# Editing a nanobody against an Rsd/AlgQ family anti-sigma factor

A helix-borne tyrosine was the most distinctive residue of the site studied here, on an Rsd/AlgQ family anti-sigma factor from Pseudomonadota. The binder was a 115-residue nanobody. All structures and binding outcomes were computational estimates, and none was measured.

Target sequence: MVMIQRLVGARTEMLSLYTMLAKQKPFGDISDVQMLLQEFCQSLVDYTANAHFQLYRYFAENNERRKEIYDVATNIYPDILDSTNTILDFNDKYDCSDQCSRFNNLESDLSRLGEILADRIELEDRLITAFGYNLDN

Starting nanobody: QVQLQESGGGLVQAGGSLRLSCAASGSIASARFLTWYRQAPGKQREWVATMASDGEILYASSVEGRFTLSRDNAKNTVYLQMNSLKPEDTAVYYCNLWIGSRMYWGQGTQVTVSS

Residues were numbered sequentially along each chain, without an antibody numbering scheme. In the starting model, that tyrosine, target Tyr56, hydrogen-bonded to binder Tyr37 and lay against binder Trp47, Thr50 and Leu58. The binder's CDR3 loop reached across to target Leu88 and Asp92. Every edit below was made to the binder, on the best design so far.

## 1. Thr35Ile

Thr35Ile was predicted to be tolerated, ranking about level with the start. This CDR1 threonine had only grazed target Tyr56, whereas isoleucine rested against it. Binder Leu58 also reached target Ala60, and binder Arg102 packed against target Asp92. The added contact brought no clear benefit, so threonine stayed.

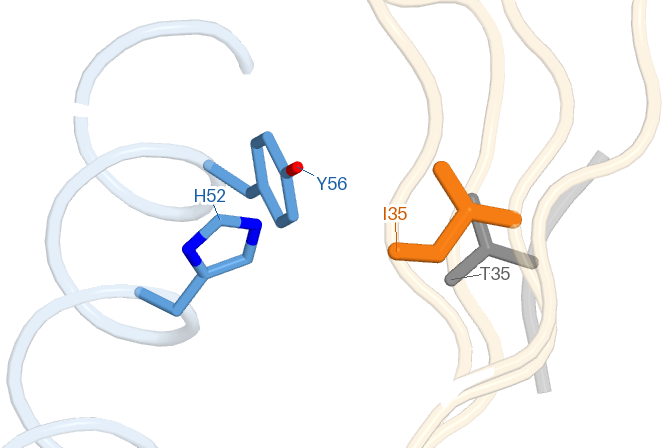
Thr35Ile beside target His52 and Tyr56, with the old side chain gray, the new one orange and target residues blue. Only one of the repeated predictions is pictured each time, with dashes for its possible hydrogen bonds; only those that persist from model to model count as bonds in the text.

## 2. Tyr59Arg

Tyr59Arg ranked lower and was dropped. The CDR2 tyrosine had only brushed target Ala60, yet the variant could not be placed reliably on the target. So faint a contact did not explain the loss.

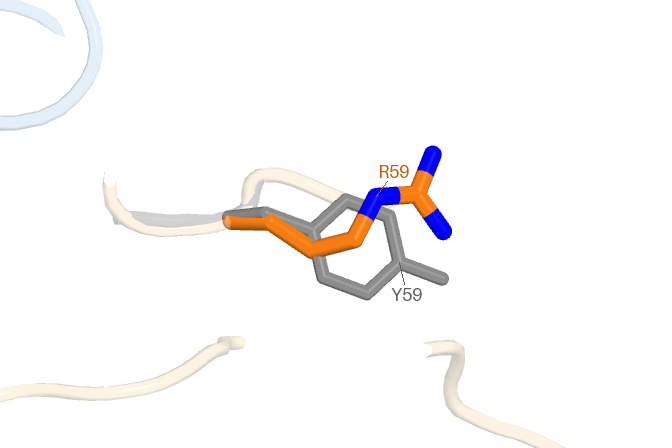
Tyr59Arg laid onto the earlier design's pose, with no target residue near enough to draw.

## 3. Phe33His, Thr50Lys, Gly100Val and Ser101Ala

Together, Phe33His, Thr50Lys, Gly100Val and Ser101Ala were predicted to be very damaging. Phe33 in CDR1 had covered target Ala49 and Phe53, and Thr50 in CDR2 had met target Tyr56. In CDR3, Ser101 had rested on target Val45, with Gly100 just within reach of it. No dependable pose emerged. Added polarity and charge may have suited the aromatic patch poorly, but no single edit could be blamed, and all were discarded.

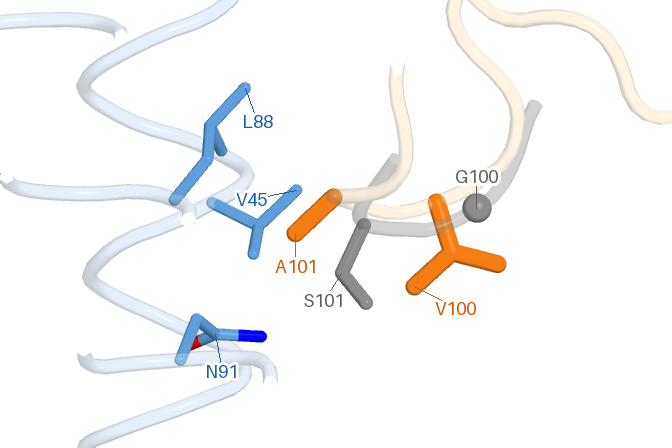
Ser101Ala and Gly100Val laid onto the earlier design's pose, near target Val45, Leu88 and Asn91.

## 4. Ser101Val

On its own, Ser101Val was predicted to be harmful. Serine had sat against target Val45, a plausible partner for a nonpolar side chain, but the valine variant's placement was uncertain. Branching close to the backbone may have fitted the loop badly. Serine was retained.

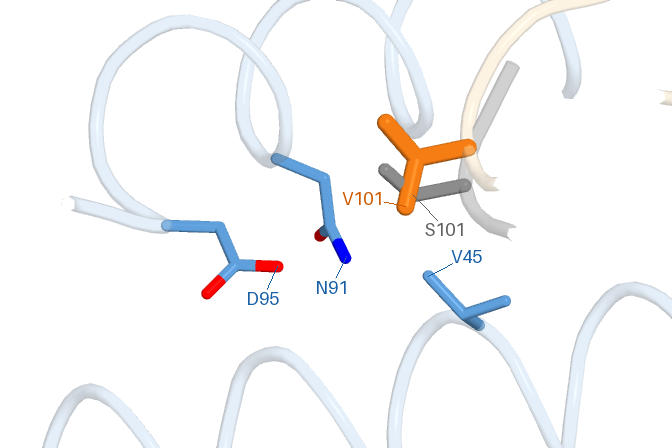
Ser101Val near target Val45, Asn91 and Asp95.

## 5. Arg102Asn

The design with Arg102Asn ranked lower and was set aside. This CDR3 arginine had formed a salt bridge with target Asp92, which the shorter, neutral asparagine could not reproduce. With no trustworthy pose, that loss was only a possible contributor.

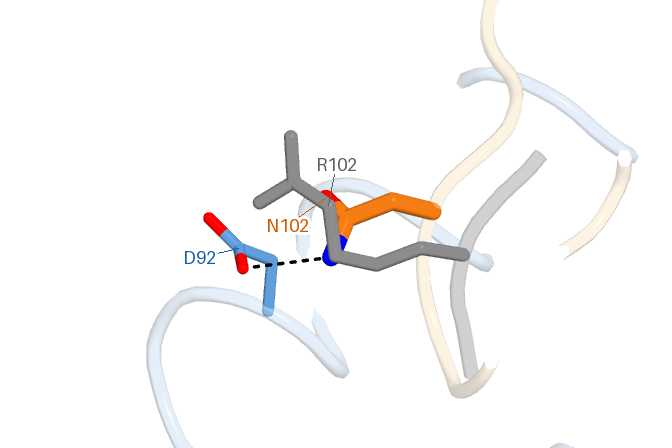
Arg102Asn near target Asp92.

## 6. Arg32Phe

Arg32Phe was predicted to be damaging. The CDR1 arginine had leaned on target Val45 and formed a salt bridge with target Asp46. Phenylalanine offered nonpolar surface but no polar group, perhaps a drawback at this partly polar spot. Its pose was unresolved, and arginine stayed.

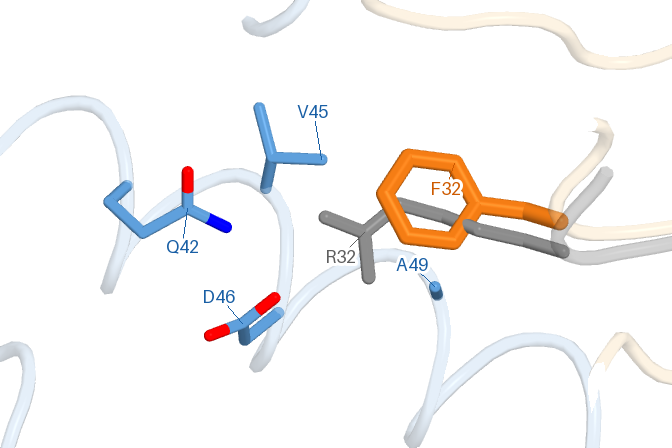
Arg32Phe near target Gln42, Val45, Asp46 and Ala49.

## 7. Arg32Pro

Arg32Pro ranked far lower and was rejected. Proline lacked the reach and charge that arginine had brought to target Val45 and Asp46, and its ring may also have distorted CDR1. No convincing pose was available to separate these effects.

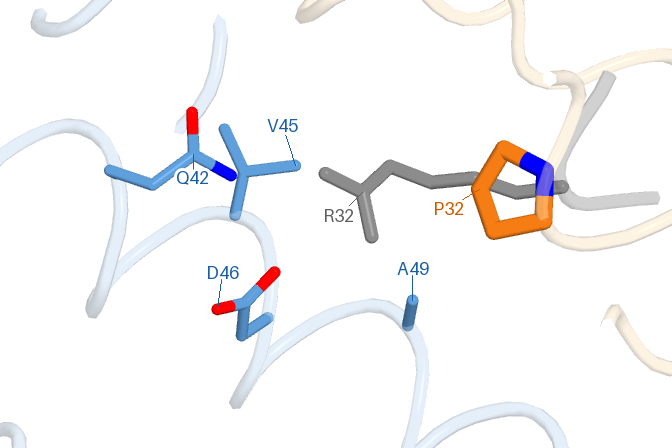
Arg32Pro near target Gln42, Val45, Asp46 and Ala49.

## 8. Arg102His

Arg102His was predicted to be advantageous and became the best design so far. Histidine gave up the salt bridge to target Asp92 and only skimmed target Leu88, while binder framework residue Trp105 gained contact with target Leu81. The complex may have settled differently, though the local contacts did not explain the gain. The salt bridge was evidently dispensable here, so its loss could not fully account for trial 5.

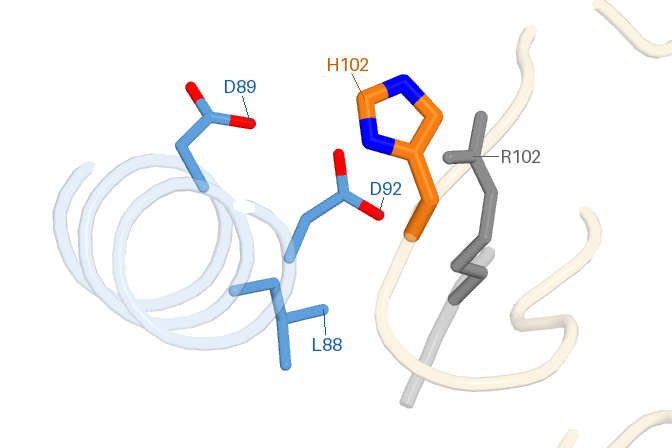
Arg102His near target Leu88, Asp89 and Asp92.

## 9. Ser30Asn, Arg32Tyr, Trp98Phe and Ser101Met

The combination of Ser30Asn, Arg32Tyr, Trp98Phe and Ser101Met ranked higher, and all four were carried forward. In CDR1, neither residue at position 30 held a lasting contact. Arg32 had by now drifted to the fringe of target Val45, Asp46 and Ala49, and tyrosine settled against Val45.

In CDR3, Phe98 kept tryptophan's contacts with target Thr48, Ala49 and Leu88, released His52 and Thr84, and added Val45. Ser101 had been resting on target Asn91. Methionine stretched across target Cys41, Gln42, Val45, Asn91 and Asp95, with a backbone hydrogen bond to Asn91. Its flexible, unbranched chain may have fitted where valine had not.

Elsewhere, binder Phe33 reached target Tyr56, binder Leu58 met target Ala60, and binder Trp105 hydrogen-bonded to target Asn85, while binder Glu56 left target Phe53. This trial alone could not credit any one edit.

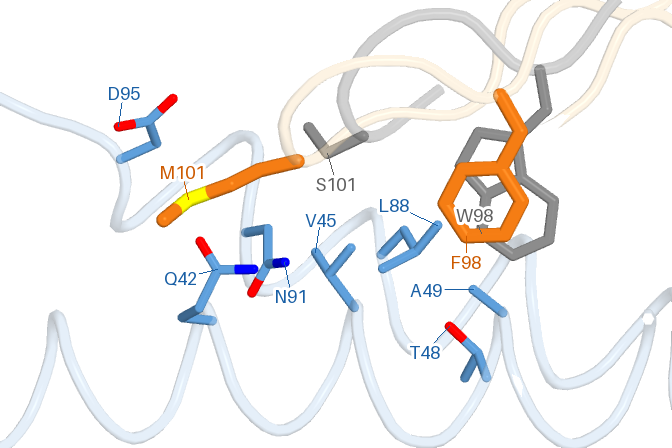
Trp98Phe and Ser101Met among target Gln42, Val45, Thr48, Ala49, Leu88, Asn91 and Asp95.

## 10. His102Arg

Reverting with His102Arg was predicted to be helpful, giving a new best design so far. After trial 9, histidine had been hydrogen-bonding to target Asp92 and Asp95. Arginine instead lay along target Leu88 and Asp92 and formed salt bridges with Asp89 and Asp92, while binder Met103 gained target His52. The edited loop probably presented the charge better to this acidic patch, which would explain why the preference of trial 8 reversed.

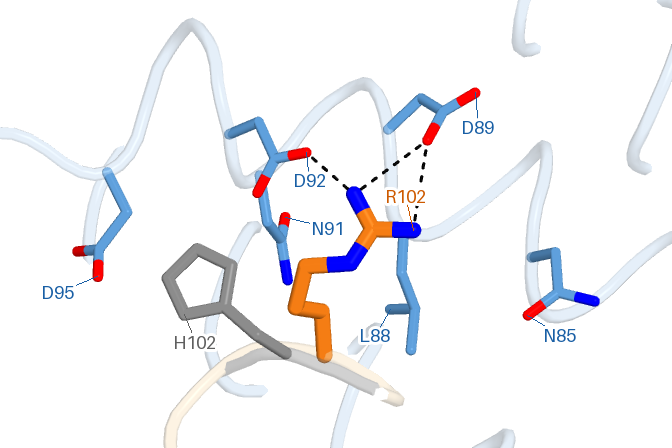
His102Arg near target Leu88, Asp89, Asp92 and Asp95.

## 11. Phe33Val, Thr50Val, Tyr59Trp and Phe98Tyr

Phe33Val, Thr50Val, Tyr59Trp and Phe98Tyr together ranked much lower and were not kept. Valine removed the ring that had spanned target Ala49, Phe53 and Tyr56, and Thr50 lost its hydroxyl beside Tyr56. Position 59 grew at the edge of target Ala60, while position 98 gained a hydroxyl where it had met target Thr48, Ala49 and Leu88. The variant had no reliable pose, and the cause could not be singled out.

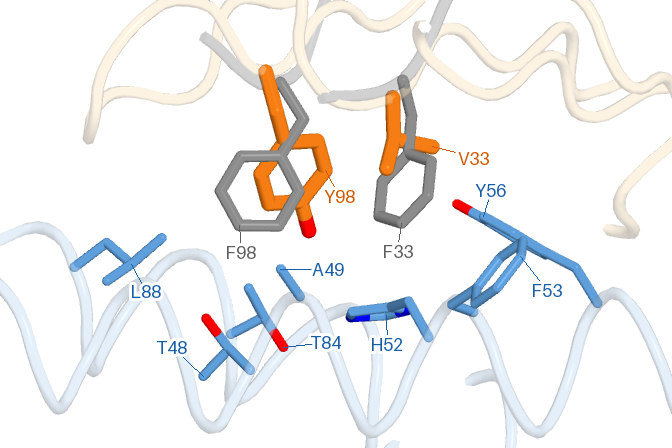
Phe98Tyr and Phe33Val laid onto the earlier design's pose, near target Thr48, Ala49, His52, Phe53, Tyr56 and Leu88.

## 12. Tyr32Trp, Thr50Val, Leu58Ile and Tyr59Ser

Combining Tyr32Trp, Thr50Val, Leu58Ile and Tyr59Ser was predicted to be severely harmful. Tyr32 had been lying on target Val45 and hydrogen-bonding to target Gln42. Thr50 had met target Tyr56, Leu58 in CDR2 had covered target Tyr56, Arg57 and Ala60, and Tyr59 had been peripheral. Reshaping several fitted side chains may have disrupted packing, but the pose was too uncertain to tell. None was kept.

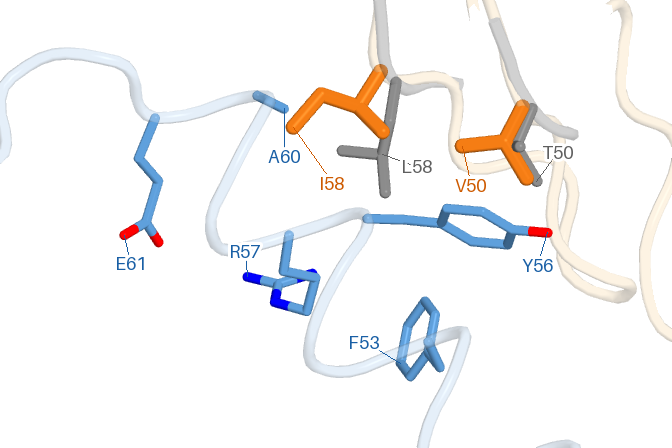
Leu58Ile and Thr50Val laid onto the earlier design's pose, near target Phe53, Tyr56, Arg57 and Ala60.

## 13. Phe33Tyr

Phe33Tyr ranked far lower, so phenylalanine stayed. Its ring had nestled against target Ala49, Phe53 and Tyr56, and a single added hydroxyl left no credible pose. This suggested a snug, nonpolar space with little room for an extra polar atom.

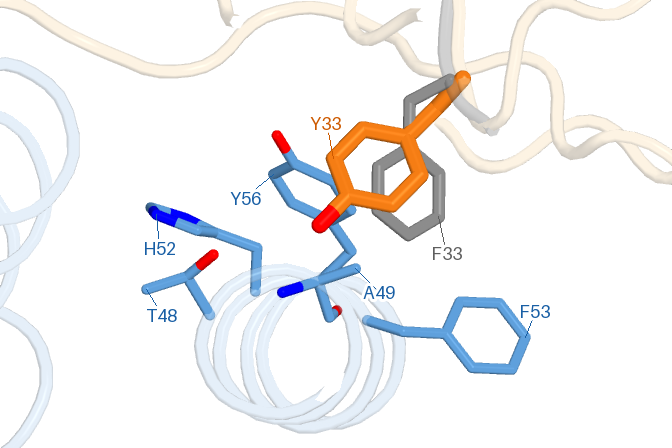
Phe33Tyr laid onto the earlier design's pose, near target Ala49, His52, Phe53 and Tyr56.

## 14. Thr50Pro

Thr50Pro was predicted to be highly damaging and was discarded. Threonine had supported target Tyr56 from a strand at the start of CDR2. Proline lacks a backbone amide hydrogen and may have disturbed that strand, although no firm pose emerged to show it.

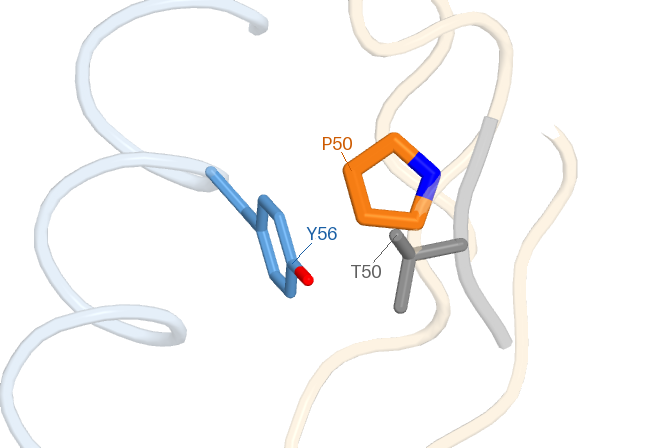
Thr50Pro laid onto the earlier design's pose, beside target Tyr56.

## 15. Ala52Glu

With Ala52Glu, the design ranked much lower, and alanine was retained. This CDR2 residue had made only glancing contact with target Phe53. The variant could not be positioned with confidence, perhaps because a larger, charged side chain crowded that nonpolar ring.

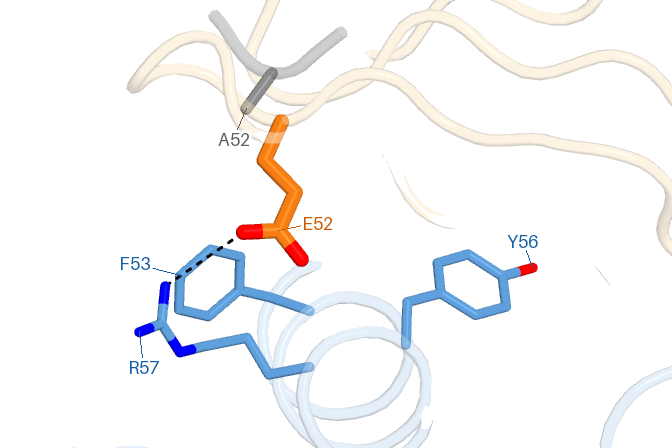
Ala52Glu near target Phe53, Tyr56 and Arg57.

## 16. Phe98Trp

Restoring tryptophan with Phe98Trp was predicted to be strongly harmful. It kept phenylalanine's contacts with target Thr48, Ala49 and Leu88 and added His52 and Thr84, while binder Met103 gained target Leu88. However, binder Met101 lost its packing against target Asn91, and binder Arg102 lost target Leu88 and the salt bridge to Asp89. The larger ring apparently displaced its CDR3 neighbours. Phenylalanine stayed, its advantage in this background now isolated.

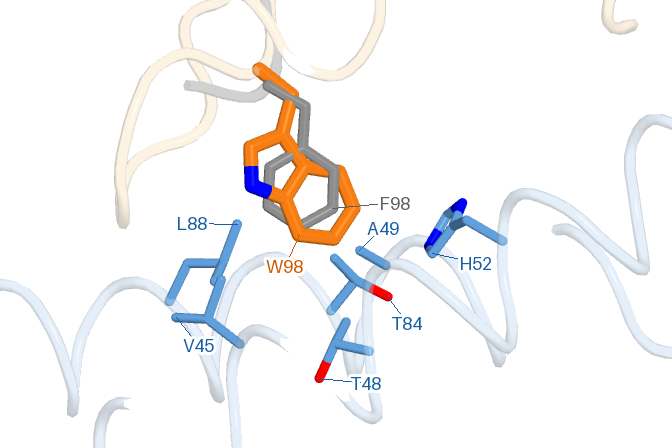
Phe98Trp among target Val45, Thr48, Ala49, His52, Thr84 and Leu88.

## The final design

The best design overall came from trial 10 and carried Ser30Asn, Arg32Tyr, Trp98Phe and Ser101Met, with Arg102 restored. It ranked far higher than the start, and its interface was predicted with confidence.

Final nanobody: QVQLQESGGGLVQAGGSLRLSCAASGSIANAYFLTWYRQAPGKQREWVATMASDGEILYASSVEGRFTLSRDNAKNTVYLQMNSLKPEDTAVYYCNLFIGMRMYWGQGTQVTVSS

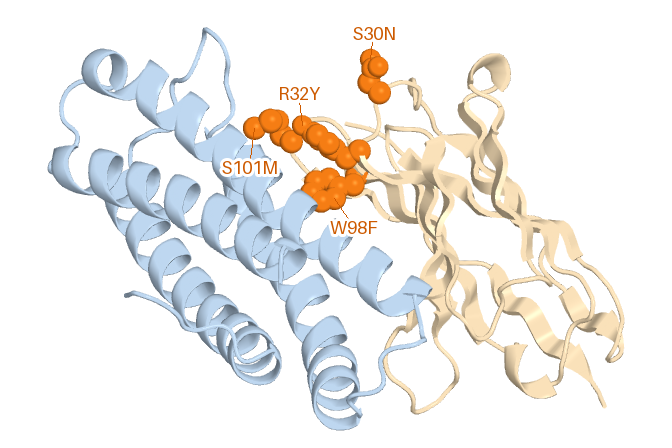
The whole final complex, with the target pale blue, the binder pale orange and side chains that differ from the start as orange spheres.

## What the predictions favored

Around target Phe53 and Tyr56, the predictions favored close, mostly nonpolar packing, with phenylalanine at binder position 33, threonine at 50 and a small residue at 52. Binder Tyr37, Trp47 and Leu58 completed that patch, while binder Trp105 met target Leu81 and Asn85, though none of these was tested alone.

In CDR3, they favored phenylalanine over tryptophan at 98, against target Thr48, Ala49 and Leu88. In that setting, arginine at 102 suited target Asp89 and Asp92. A long, flexible methionine at 101 and a hydrogen-bonding tyrosine at 32 both met target Val45, but were supported only as part of a group.

The predictions disfavored proline at 32 or 50, phenylalanine at 32, a hydroxyl on the ring at 33, glutamate at 52, arginine at 59, valine at 101 and asparagine at 102. Above all, they favored side chains that left room for their neighbours' contacts, since touching more of the target did not by itself improve a design.